The target is an autolysin from Clostridium, or possibly one domain of it. The site paired an aromatic patch on its strands with a helical stretch near the C-terminus, where exposed hydrophobic side chains lie among polar ones.

Target sequence: MITGWKSINKKWYFFDEEGNKKSGWIQDGTTWYYLDDSGVMKNGLIKDGEASYFTNVNGAIQTGWIKYGENLYYANLNGVVQTGLVNIDGQPYTFSESGQLMNESTLPIKEAFISNLNTNLN

Starting minibinder, 75 residues: GPEQPLVYTLNEQDYLASLSDDEFEEVSEELIVVVRANAARAGAAGPRILRRLGEMLKLMPKTRERVIAEKAAAQ

Modelled complex:
């Protein structure tokens, strides 16, 4: 019986303890993952209804500061990518409708790096 | 989570290589603080998180040194 995470043709799937292939949001330990309707783990920007989420290269949902390509994003504690004007640690930031940071001041690159690595250890 | 090796993306490698020695030490210390707080809140998963932190901290300077050397050789 196949259970847990399984890679097939470079795509990741998750099987519960009864051997059922899962889809949608799943929690493994302290980290959330998203599996599409075919059960394939998704990376990057995930749109689910009105909310967007980010999962890193390991598929784990990311909260806090996120660096993706040349852009910075911020996800709240529920993993929801923020848009518009947001206060983070007492500082105002402006995010585009797609979630991209638009501020020209200090860029939180260190925070995004640390947040991603912390997520990968979960 | 999916059992994948601890690796750094190209962006992460570039970031590590961009740091001075003092900055790298500071980032490493801050990472440790953040991860230990996470592990303390993770219940039974805490020890695993700390073991993986140890593995990551061993890999991080090696990756940084490799990328710095690669950039120097390309000049």
């Amino acid at each position: 019986m196949i259970t847990g995470w399984k890679s097939i043709n470079k795509k990741w799937y998750f099987f519960d303890e009864e051997g059922n292939k899962k889809s949608g949001w799943i929690q493994d330990g302290t980290t959330w993952y998203y599996l599409d309707d075919s059960g394939v783990m998704k990376n990057g920007l995930i749109k689910d209804g009105e909310a967007s989420y980010f999962t890193n290269v390991n598929g784990a949902i990311q909260t806090g500061w996120i660096k993706y390509g040349e852009n910075l994003y911020y996800a709240n504690l529920n993993g929801v990518v923020q848009t518009g004007l947001v206060n983070i640690d007492g500082q105002p930031y402006t995010f585009s409708e797609s979630g991209q940071l638009m501020n020209e001041s200090t860029l939180p690159i260190k925070e995004a790096f640390i947040s991603n690595l912390n997520t990968n250890l979960n | 989570g999916p059992e994948q090796p601890l690796v750094y993306t190209l962006n992460e490698q570039d970031y590590l290589a961009s740091l001075s020695d003092d900055e790298f030490e500071e980032v490493s210390e801050e990472l440790i603080v953040v991860v230990r707080a996470n592990a303390a809140r993770a219940g039974a998963a805490g020890p695993r998180i700390l073991r993986r932190l140890g593995e990551m901290l061993k890999l991080m300077p090696k990756t940084r040194e490799r990328v710095i050397a690669e950039k120097a050789a390309a000049q």

The binder laid its N-terminal loop across the aromatic patch and set three helices against the helical stretch. All structures and outcomes here were computed, so experiments might show something different. Each variant was made from and compared with the reference, meaning the best design up to that point.

The first variant combined P2W and T9L. Binder Pro2 nestled among the target's Trp5, Trp12, Tyr33 and Met41, while Thr9 rested on target Val57. The pair was predicted to impair binding, and no reliable binding mode emerged. Proline stacks well on aromatic rings, and tryptophan may have been too large for that space, though T9L could also have contributed.

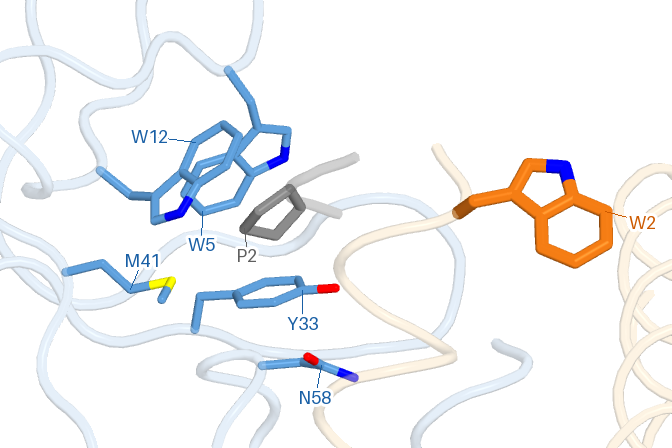
P2W overlaid on the reference pose, with the old side chain gray, the new one orange, and target Trp5, Trp12, Tyr33 and Met41 blue. Throughout, dashed lines are the polar contacts of just the one model drawn; the discussion ignores those that don't recur across predictions.

Next came G1Y with A42V. The backbone of Gly1 hydrogen-bonded to target Asp28, and Ala42 only grazed target Thr30. With these substitutions, binding was expected to weaken. The binder's placement was uncertain, so crowding from the two larger side chains is only a guess.

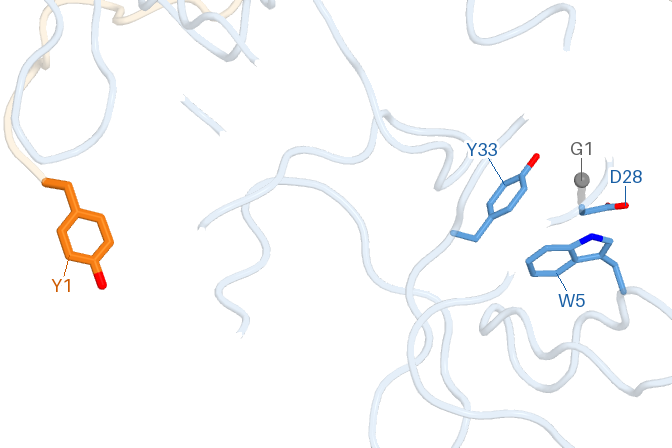
G1Y overlaid on the reference pose, beside target Trp5, Asp28 and Tyr33.

Y15R and L31M changed the helical interface, where Tyr15 lay against target Ile109, Lys110 and Phe113, and Leu31 against target Ile114 and Leu117. The computed verdict was unfavorable, with no dependable pose. Arginine may have been a poor replacement for an aromatic ring on this largely nonpolar surface.

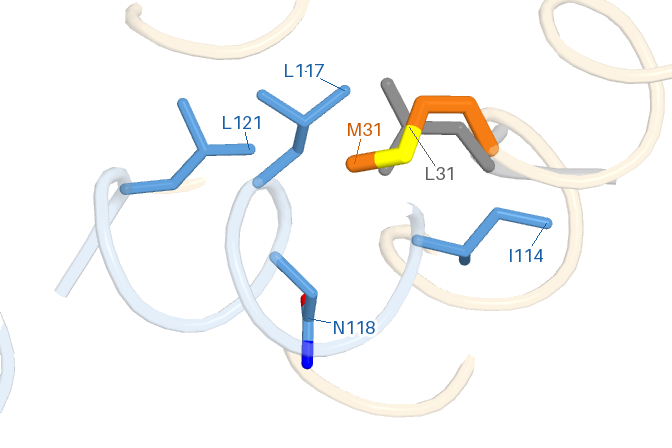
L31M with target Ile114, Leu117, Asn118 and Leu121.

L16Q and V35T put polar groups in place of Leu16, which touched target Phe113, and Val35, which touched target Asn118 and Leu121. Modelling suggested that this impaired binding, and it left the complex poorly defined. Burying an amide or hydroxyl without a hydrogen-bond partner is costly, which could apply at either position.

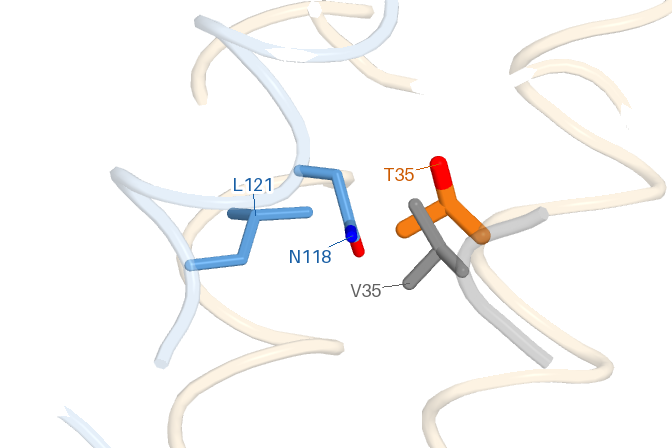
V35T superimposed on the reference, near target Asn118 and Leu121.

Q4K was paired with L53N. Gln4 had leaned on target Trp12 and Asn58, and Leu53 on target Leu121. The binder's hold was predicted to weaken, and the new contacts could not be assigned. Losing hydrophobic cover over Leu121 is one plausible cause, and the added charge in the loop is another.

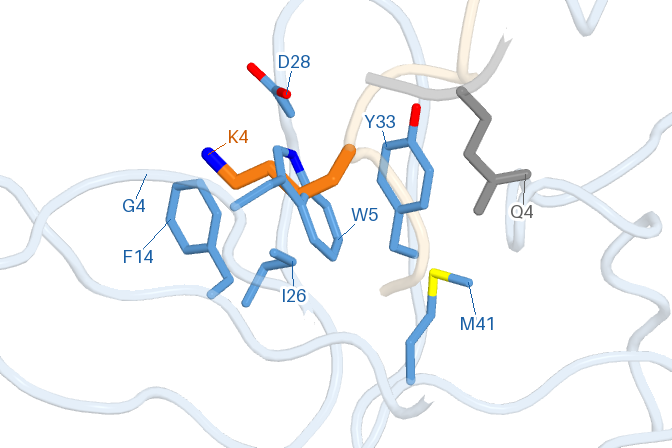
Q4K superimposed on the reference, with target residues including Trp5, Asp28, Tyr33 and Met41.

Y15K and L53Y revisited Tyr15, on target Ile109, Lys110 and Phe113, and Leu53, on target Leu121. The prediction was unfavorable and gave no trustworthy arrangement. Like arginine earlier, lysine removed a ring and may have brought positive charge too near Lys110, although neither was tested alone.

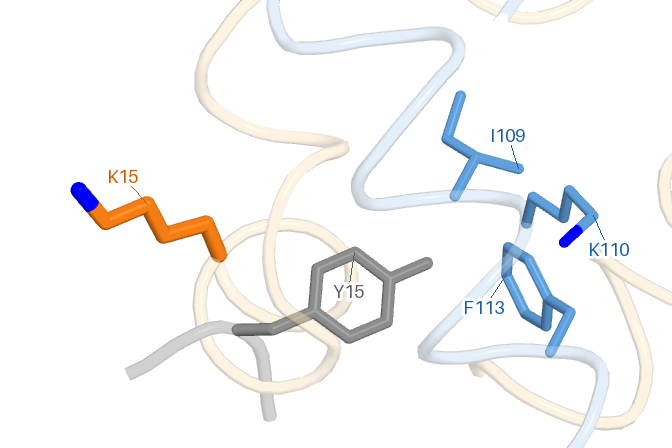
Y15K with target Ile109, Lys110 and Phe113.

P2T and R52N replaced the proline in the target's aromatic patch and an arginine that hydrogen-bonded to the backbone of target Asn120. By the calculations, they probably impaired binding. No clear pose resulted, but threonine lacks proline's rigid ring, and asparagine may have been too short to reach that backbone.

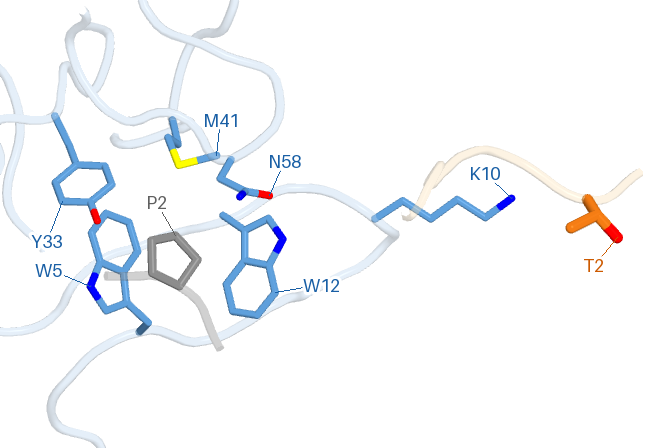
P2T overlaid on the reference pose, among target Trp5, Trp12, Tyr33 and Met41.

V27N and E30Q both fell in the second helix. Val27 contacted target Lys110 and Phe113, while Glu30 lay against target Ile114 and formed a salt bridge with Lys110. Binding was expected to weaken, and the binder could not be placed with confidence. Giving up a nonpolar contact and a charge pair together would plausibly account for that.

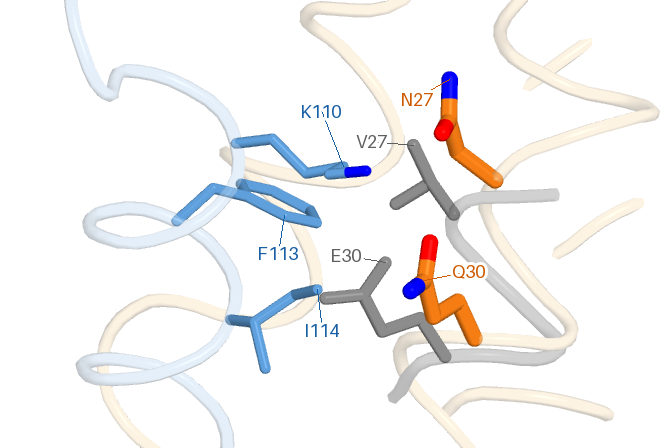
V27N and E30Q superimposed on the reference, with target Lys110, Phe113 and Ile114.

L6I came with N11E. Leu6 sat against target Leu121, and Asn11 only brushed target Lys67 and Gly69. The computed verdict was favorable, and this variant became the reference. Glu11 formed a salt bridge with Lys67, whereas Ile6 hardly reached Leu121. Elsewhere, binder Tyr15 and Glu30 lost packing against Lys110, Leu31 lost it against Ile114, and Glu30 came near the like-charged target Glu111. The new salt bridge may have outweighed these costs, but its effect was not separated from that of L6I.

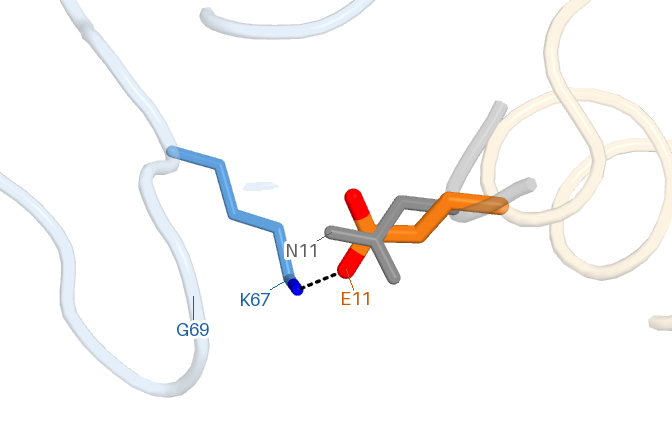
N11E with target Lys67 and Gly69.

V27L and L31A were tried on that background, where Val27 touched target Lys110, Phe113 and Ile114, and Leu31 touched target Leu117. They were predicted to impair binding. Leu27 kept the same partners, but Ala31 made only glancing contact with Ile114 and Leu117. Binder Tyr8 shifted from Leu117 to Phe113, which binder Met60 also reached. Thinner cover on Leu117 may have mattered in this setting.

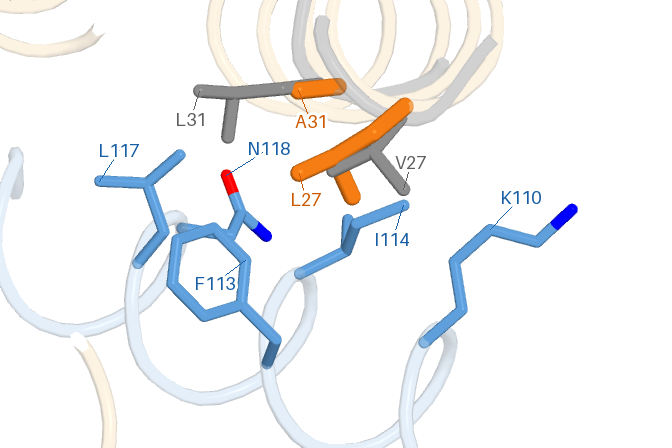
V27L and L31A with target Lys110, Phe113, Ile114 and Leu117.

V27L was then combined with E30S. Val27 had the same neighbors as before, and Glu30 paired with target Lys110, touched Ile114 and lay near Glu111. With both applied, the modelled interaction weakened. Leu27 met Lys110 and Ile114 but not Phe113, and Ser30 scarcely reached the target. As with E30Q, the salt bridge was removed, suggesting it was worth more than relief from the nearby negative charge.

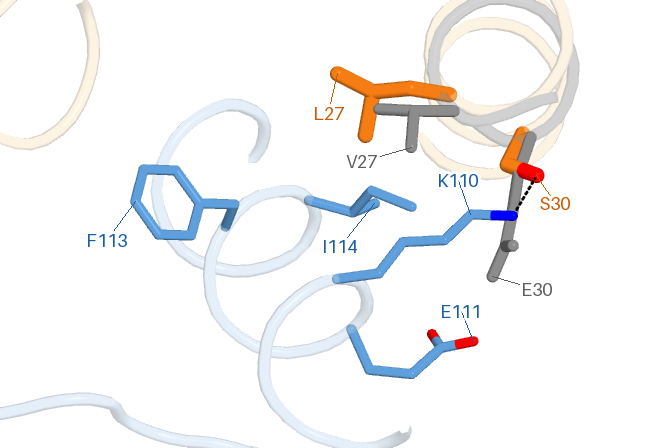
V27L and E30S with target Lys110, Glu111, Phe113 and Ile114.

L31E and V34R introduced charges at Leu31, which rested on target Leu117, and Val34, which rested on target Ile114 and Asn118. The prediction was strongly unfavorable, and no credible complex formed. The likely reason is the cost of stripping water from charged groups against a hydrophobic face.

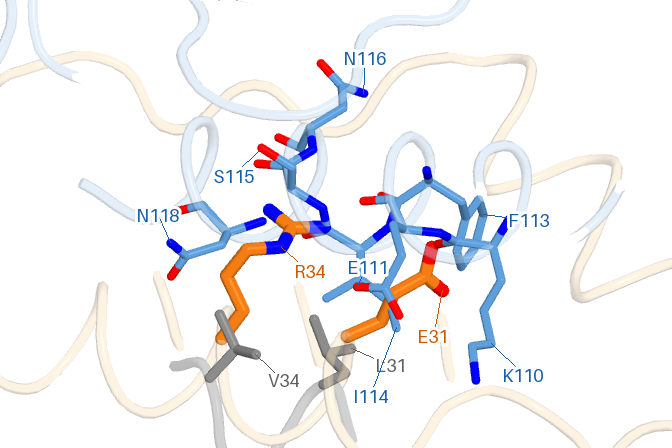
L31E and V34R overlaid on the reference pose, with target residues including Phe113, Ile114 and Asn118.

Y15N and R52I altered Tyr15, then on target Ile109 and Phe113, and Arg52, still bonded to the backbone of target Asn120. They were computed to impair binding severely, leaving the pose unresolved. Asparagine cannot cover what a tyrosine ring does, and isoleucine has no side-chain hydrogen-bond donor, so either loss could have contributed.

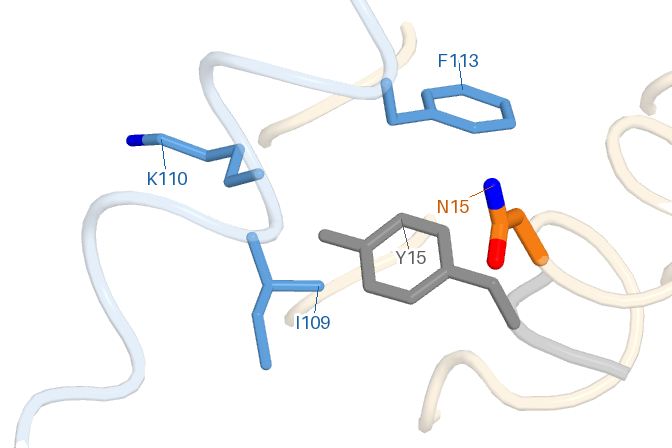
Y15N superimposed on the reference, with target Ile109, Lys110 and Phe113.

E12Q accompanied V34P. Glu12 lay on target Phe113 and hydrogen-bonded to Asn116, while Val34 contacted target Ile114 and Asn118. Binding was expected to weaken. Gln12 preserved both interactions, and Pro34 showed a backbone hydrogen bond to Asn118, but neither it nor binder Glu30 packed against Ile114. New contacts from Leu31 to Ile114 and from Arg52 to the target's Leu121 backbone apparently did not compensate. Proline, which tends to distort helices, is the likelier culprit.

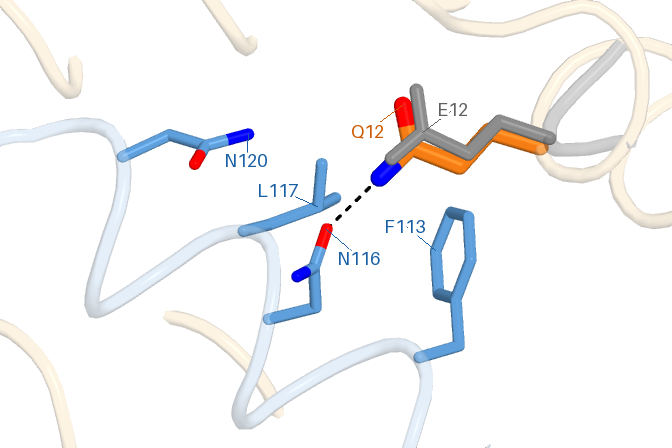
E12Q with target Phe113, Asn116, Leu117 and Asn120.

Another variant joined P5Q to V27L. Pro5 had no consistent contact with the target, and Val27 touched target Lys110, Phe113 and Ile114. The computed verdict was strongly favorable, and both substitutions entered the reference. Leu27 kept those partners, while Gln5 met target Asn58. Binder Ile6 gained a backbone hydrogen bond to Asn58, and both Ile6 and Thr9 settled on target Val57. Since V27L had also appeared in two losing variants, my reading is that removing the proline let the loop fit better, though P5Q was never tested alone.

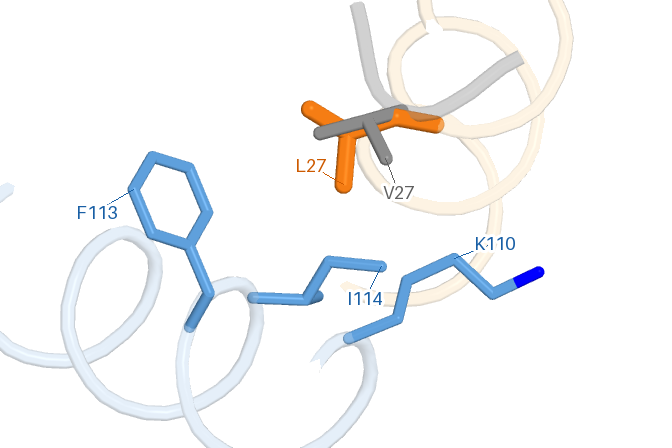
V27L with target Lys110, Phe113 and Ile114.

E3P and L31A were applied to this reference, in which Glu3 only skimmed target Trp12 and Leu31 contacted target Ile114 and Leu117. Binding was predicted to strengthen, and both were kept. Pro3 packed against Trp12, Ala31 retained Ile114, and binder Met60 gained target Phe113. Contacts from binder Tyr8, Arg48 and Ile49 to target Leu117, Thr30 and Leu121, respectively, were lost. Leu27 with Ala31 had fared worse earlier, so the altered loop, with proline on a tryptophan ring, may have offset or removed the cost of the smaller side chain.

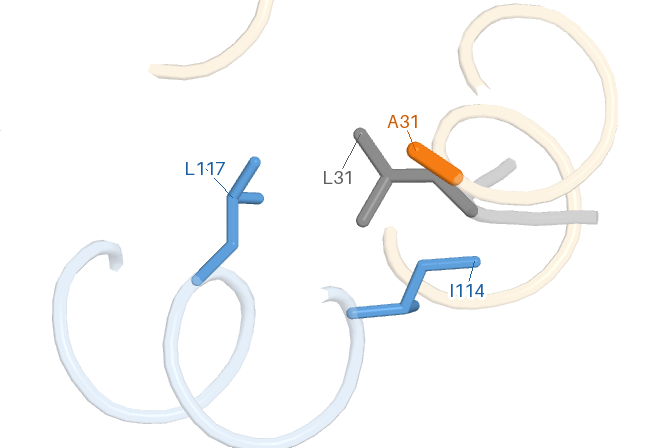
L31A with target Ile114 and Leu117.

That variant was the best overall, carrying E3P, P5Q, L6I, N11E, V27L and L31A. It had a confidently modelled interface and was predicted to bind far better than the starting design.

Final sequence: GPPQQIVYTLEEQDYLASLSDDEFEELSEEAIVVVRANAARAGAAGPRILRRLGEMLKLMPKTRERVIAEKAAAQ

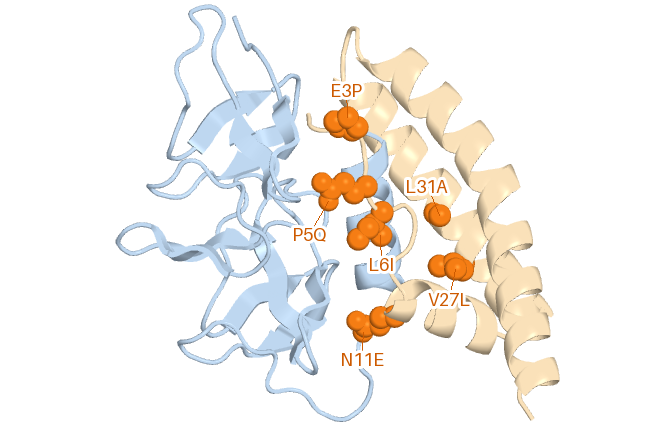
The final complex, with the target pale blue, the binder pale orange, and side chains that differ from the start as orange spheres.

Because substitutions always came in pairs, the preferences at single positions are inferences. In the binder's loop, the predictions favored Gly1 beside target Asp28, prolines at positions 2 and 3 against the aromatic patch, and Ile6 and Thr9 on target Val57. Glutamine was preferred to proline at position 5, perhaps for backbone freedom, since its own contact did not persist in the final complex.

On the helices, the predictions favored aromatic Tyr15 and aliphatic residues at 16, 27, 34 and 35, covering the target's Phe113, Ile114 and Leu121. Position 31 could be leucine or, with the revised loop, alanine. Around that core they favored matched polar partners: binder Glu11 and Glu30 for target Lys67 and Lys110, Glu12 and Asn38 for the target's asparagine cluster, and long donors such as Arg48 and Arg52 for its backbone. They argued against polar or charged replacements in the hydrophobic core, bulky residues at the loop's tip, proline at position 34, and giving up the salt bridge to Lys110.